Side-chain changes in a minibinder against a Nitrososphaerota phage protein

The target is a phage protein from Nitrososphaerota, and the sequence considered here may be a single domain of it. Its binding site is built mainly from helices, with a strand alongside, and mixes hydrophobic side chains with charged ones.

Target sequence: MVSTKLTNKQVTIDEKQVTLDDWVIERFREKLKKASVIANRLGKPIVLYRKTLEESECAGEEEVATLVNERYALVQVYTHGGFIPLSFQQQHVFSLNEFPTWMMKRSRELVLQCIEAMDD

The starting binder, a three-helix minibinder of 67 residues: MSEKLESAFKVLVYYVASGLKNEDFDFDEDEIESEIKKGYDSLSDEDKPLFEKLIKGARIARRMLRQ

The two are predicted to dock like this:
Amino acid sequence: MVSTKLTNKQVTIDEKQVTLDDWVIERFREKLKKASVIANRLGKPIVLYRKTLEESECAGEEEVATLVNERYALVQVYTHGGFIPLSFQQQHVFSLNEFPTWMMKRSRELVLQCIEAMDD
Amino acid sequence: MSEKLESAFKVLVYYVASGLKNEDFDFDEDEIESEIKKGYDSLSDEDKPLFEKLIKGARIARRMLRQ
């Protein structure tokens, strides 16, 4: 699973202390922050997405992203067997400052995977 | 990938990420579509076919996240 990564320091710009190259990350962060206030107020985590990664006759993998509260989001990969009801869990914790960057990277990976599948 | 194609692709990536199906994530789809068109129009004739393929991949990827 993708771990938390500090890639670059914020670049100071006249009116904001965020990289303007990545306005998409700032837009996503704004939406994430608003949703996190709701999750915190209700005491109820918000599932952001659920994606099947792998399926076979005997096993499956599912990735679930959850916005837990105003402090962090959680990405979990659940692995389970078809004949044995066994769940293995990987999880990675992202601050709300880190998650937007990770989400953009994850989304980019998904697009490239879909394109590769189209060529088959 | 050219610099303009990479920038346009970033908007497509945001389009995919905006596909999260939750009422608390009210992304401005008109803004996103406008920015995608703006990026496409800025591309050379050589790069436009590549971006069209990226758009197709992004639509599929977005559907996968929306479950």

The binder's first helix lies against target residues that include F28, M104 and R108. The following loop reaches the target's K31, A35 and L48, the second helix forms a salt bridge with target R27, and the third rests on the target helix running through L110 and M118. All effects on binding described here, like the structures behind them, are calculated rather than measured. Each trial modifies the best design so far, called the incumbent, and is compared with it.

Trial 1 changes F to L at position 25 in the binder's loop and is predicted to be neutral. The phenylalanine touches target K31, L32, A35 and L48, whereas leucine reaches only K31 and L32. Binder A17 also loses target M103 and M104. A smaller hydrophobic residue seems tolerable here, but it offers no advantage, and the starting design remains the incumbent.

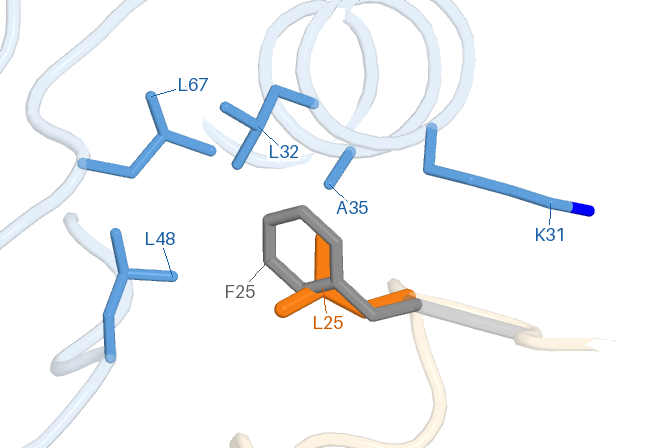
F to L at binder position 25, with the old side chain in gray, the new one in orange, and target residues including K31, L32, A35 and L48 in blue. Here and below, any dashes link polar atoms that lie close in one sampled model; the text follows the consensus of the predictions, so the two can differ.

Trial 2 combines D to I at position 24 with F to I at position 25, and the pair performs about as well as the incumbent in silico. Where the loop's aspartate meets only target I38, I24 also reaches A35 and I46. Binder I25, however, keeps only target A35. A gain at one position may offset a loss at the other, and neither change is retained.

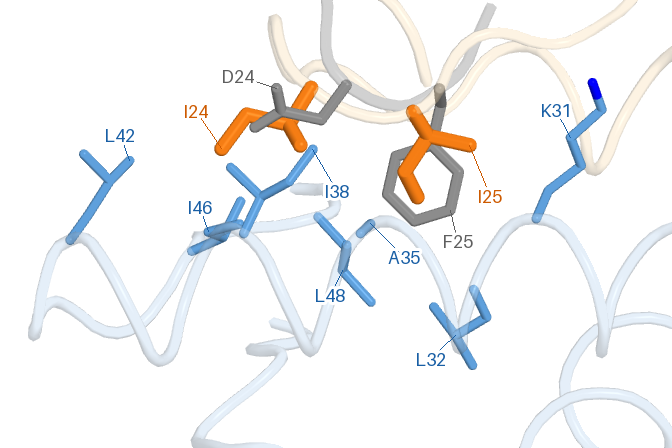
D to I at binder position 24 and F to I at position 25, near target K31, A35, I38, I46 and L48.

In trial 3, V to F at position 13 in the first helix is predicted to be strongly deleterious. Valine sits against target M104, S107 and R108. The ring gives up R108 and extends to V24, F28 and M103, while binder Y14 loses target F28 and binder A17 loses both target methionines. The bulky residue probably makes its new contacts by crowding out its neighbours, so valine stays.

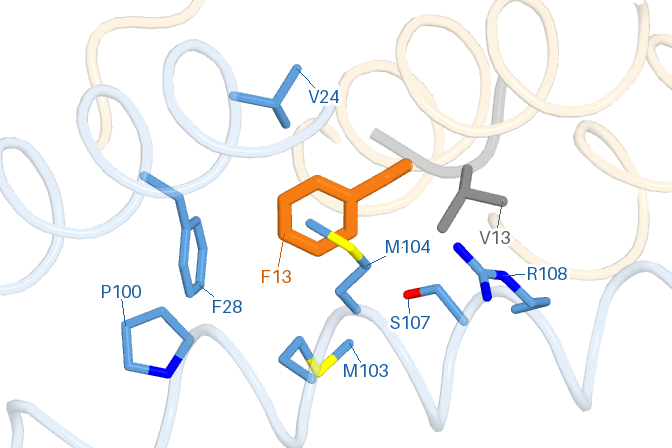
V to F at binder position 13, among target V24, F28, M103, M104, S107 and R108.

Trial 4, E to K at position 6 in the first helix, makes little difference to the calculation. The glutamate forms a salt bridge with target R108, while lysine finds no lasting partner. This ion pair apparently contributes little, as is common where water competes for the charges. The change is not adopted.

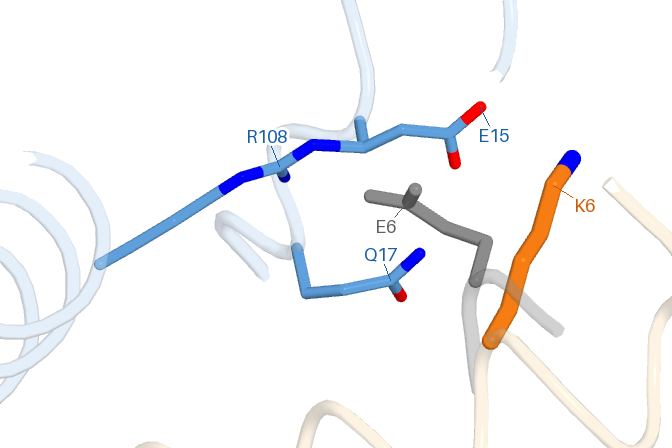
E to K at binder position 6, with target E15, Q17 and R108.

Trial 5 changes F to H at position 9, one helical turn further on, and the predicted effect is large and negative. Phenylalanine covers target R108, V111 and L112, but histidine holds only R108. The smaller, more polar ring is presumably a poor partner for the two aliphatic side chains, and the binder keeps F9.

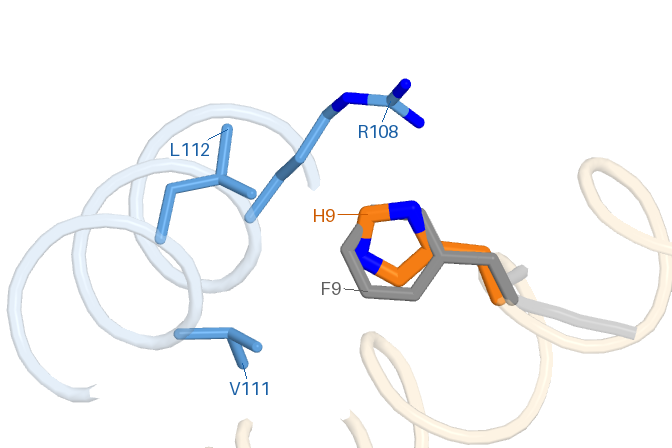
F to H at binder position 9, beside target R108, V111 and L112.

With Y to D at position 14 in the first helix, trial 6 underperforms in silico. Tyrosine spreads over target W23, V24, R27 and F28. Aspartate still touches V24 and forms a salt bridge with R27, and a backbone hydrogen bond appears between binder K21 and target L48. These polar gains seem unable to replace broad aromatic packing, and the tyrosine is retained.

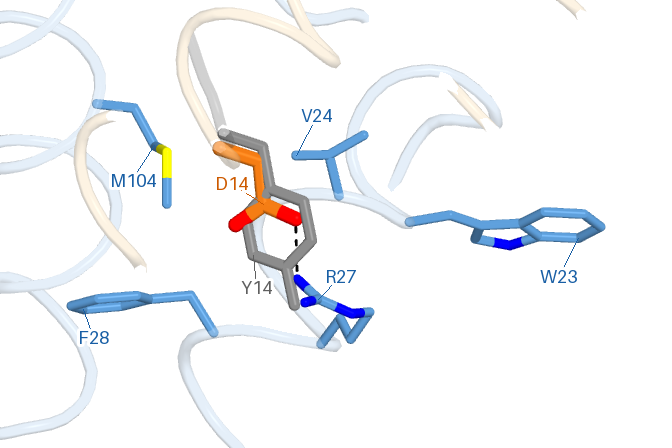
Y to D at binder position 14, with target W23, V24, R27, F28 and M104.

Trial 7 changes L to I at position 20 in the binder's loop and is predicted to be beneficial. Both isomers contact target F28, L48 and Y49, so the contacts alone do not explain the gain. Isoleucine branches closer to the backbone, which might improve the fit or steady the loop. The design carrying I20 becomes the incumbent.

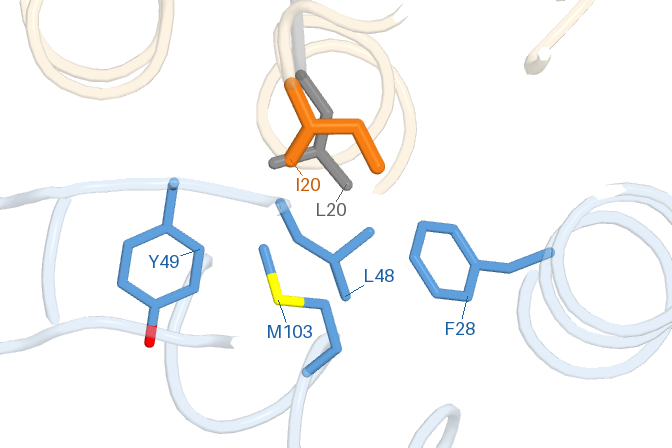
L to I at binder position 20, near target F28, L48, Y49 and M103.

Trial 8 pairs A to R at position 17 in the first helix with D to E at position 24 in the loop, and the calculation disfavors it. Alanine nestles against target F28, M103 and M104. Arginine loses M104, reaches Y49, and hydrogen bonds to S107 and the backbone of M103, while binder I20 parts from target F28 and L48. At position 24, glutamate exchanges the incumbent's contact with target A35 for one with I46. The long arginine may displace the loop, although the two changes cannot be judged separately. Both are dropped.

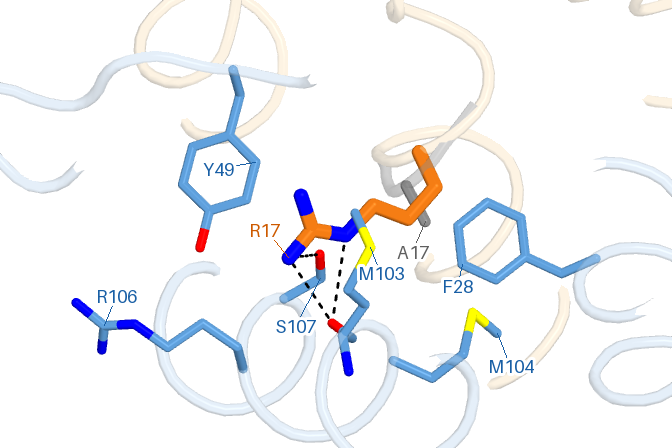
A to R at binder position 17, among target F28, Y49, M103, M104 and S107.

For trial 9, V to L at position 13, the predicted effect is negative. Leucine meets the same target residues as valine, M104, S107 and R108, but binder F9 loses target L112, and binder Y14 and A17 both lose target M104. As with phenylalanine at this position, extra bulk appears to disturb the seating of the first helix. The incumbent stands.

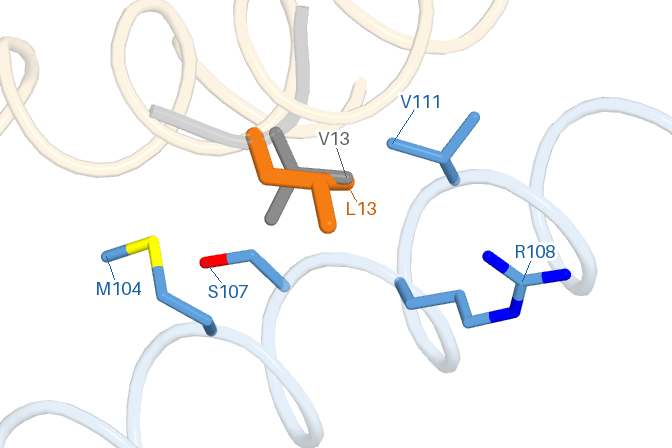
V to L at binder position 13, with target M104, S107, R108 and V111.

Trial 10 makes two changes, A to F at position 17 and I to L at position 20, which together are predicted to be deleterious. Like arginine, F17 trades target M104 for Y49 and S107, and binder residue 20 again loses target F28. This suggests crowding, but the trial also undoes the earlier favorable change, so the ring cannot be assigned the blame. The binder keeps A17 and I20.

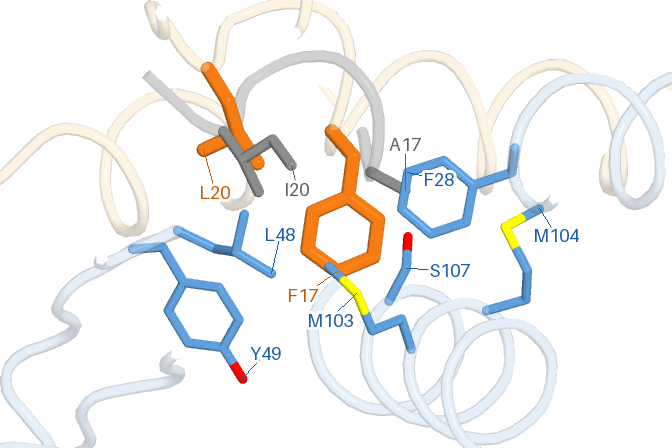
A to F at binder position 17 and I to L at position 20, with target F28, L48, Y49, M103, M104 and S107.

In trial 11, L to V at position 54 in the third helix underperforms by a wide margin in silico. Either residue touches target I115, and no contact is lost elsewhere, leaving the size of the penalty unexplained. Valine is shorter and less inclined to form helices, so it may loosen local packing or the helix itself. Leucine remains in place.

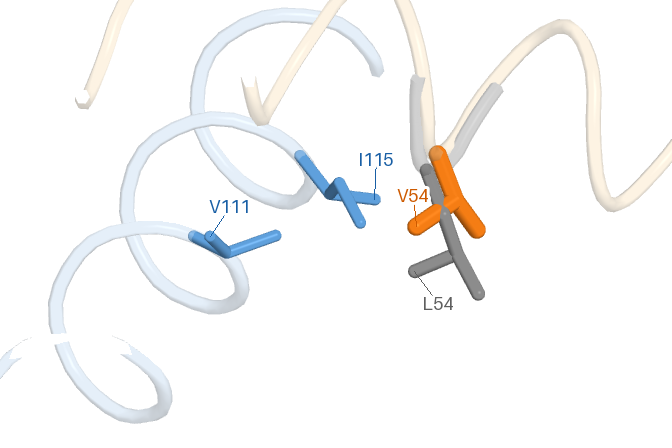
L to V at binder position 54, beside target V111 and I115.

Trial 12 changes Q to R at position 67, the binder's C terminus, with a neutral predicted effect. Both side chains merely graze target R50. The added charge probably matters little at such a loosely engaged chain end, and the incumbent is unchanged.

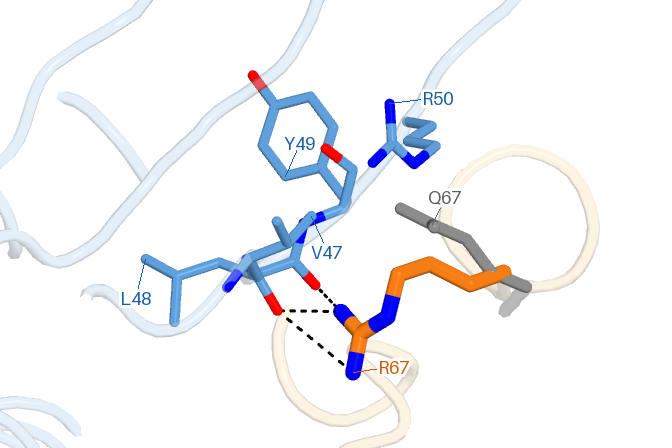
Q to R at binder position 67, near target V47, L48, Y49 and R50.

Trial 13, E to K at position 3 in the first helix, is also predicted to be neutral. Neither residue makes a persistent contact with the target, which plausibly explains why reversing the charge has so little effect. Glutamate is kept.

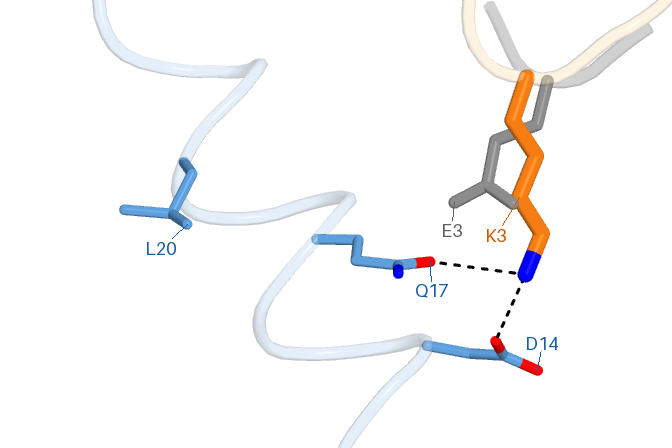
E to K at binder position 3, with target D14, Q17 and L20.

Trial 14 joins D to Y at position 24 with M to Q at position 64, and it outperforms the incumbent in silico. In the loop, aspartate touches target A35 and I38, whereas tyrosine lies across I38, L42 and I46, a hydrophobic patch that should suit a ring better than a carboxylate. In the third helix, the incumbent's methionine only brushes target R50 and C114, while glutamine settles against K51. Either change or both could be responsible, and both pass into the new incumbent.

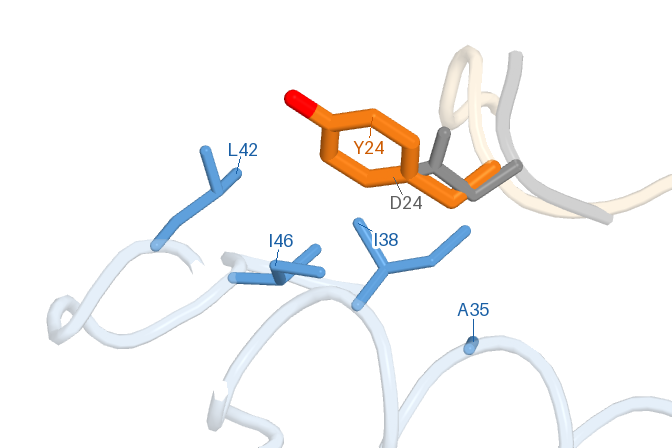
D to Y at binder position 24, with target A35, I38, L42 and I46.

Trial 15 introduces K to H at position 10 in the first helix and G to A at position 39 in the second, and the calculation shows no clear preference. Lysine skims target D21, D22 and V24. Histidine rests on target L20 and D21 and hydrogen bonds to the backbone of T19 and D21, while position 39 has no stable target contact in either form. Binder D26 gains a salt bridge with target K34, but binder Y14 loses target M104. The new polar contacts may only repay the cost of displacing water. Neither change is carried forward.

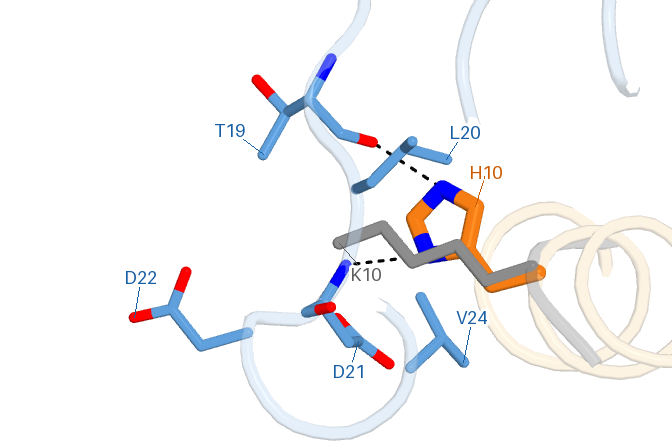
K to H at binder position 10, near target T19, L20, D21, D22 and V24.

Trial 16 changes F to Y at position 25 and is disfavored by the calculation. Tyrosine retains target K31 and A35 but loses L32 and L48, and binder A17 loses target M103. Since the earlier leucine and isoleucine variants also shed contacts without an evident penalty, the likelier difficulty is fitting a polar hydroxyl into hydrophobic surroundings. Phenylalanine stays.

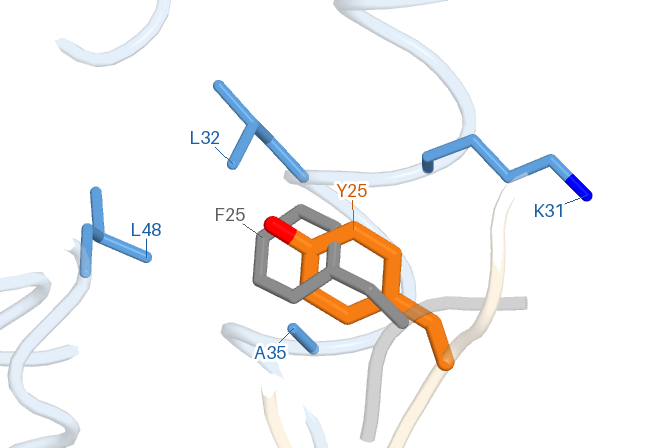
F to Y at binder position 25, among target K31, L32, A35 and L48.

The best design overall is that of trial 14, which carries L to I at position 20, D to Y at position 24 and M to Q at position 64. It outperforms the starting design in silico, and its interface is predicted with confidence.

Final sequence: MSEKLESAFKVLVYYVASGIKNEYFDFDEDEIESEIKKGYDSLSDEDKPLFEKLIKGARIARRQLRQ

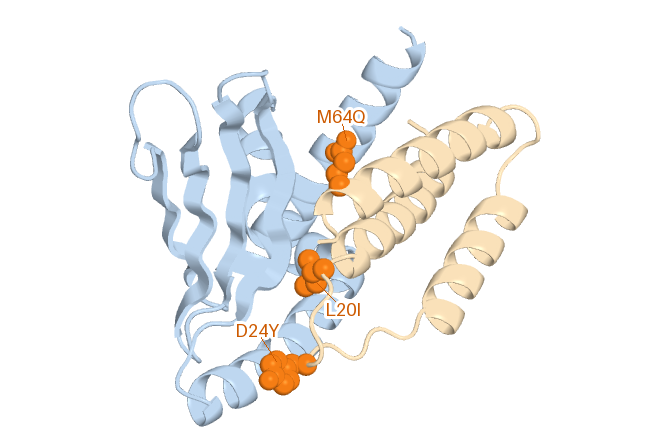
The final complex, with the target in pale blue, the binder in pale orange, and the side chains that differ from the start as orange spheres.

Against this target, the predictions favor hydrophobic side chains closely matched in size to their sites. On the binder's first helix, they favor phenylalanine at position 9 against target V111 and L112, tyrosine at 14 against target V24, R27 and F28, and a compact valine at 13. Alanine appears suitable at 17, although larger residues are seen only in paired changes. In the loop, the preference is for isoleucine at 20 against target F28, L48 and Y49, and for a nonpolar residue at 25. Tyrosine at 24, covering target I38, L42 and I46, is favored jointly with glutamine at 64 beside target K51. On the third helix, leucine is strongly preferred to valine at 54, opposite target I115.

The predictions argue against enlarging binder position 13, shortening 54, or making 9, 14 or 25 more polar. They are largely indifferent to the charge changes at 3, 6 and 67. Additional contacts do not by themselves improve predicted binding, particularly when a side chain gains them at the expense of its neighbours' packing around target F28 and M104.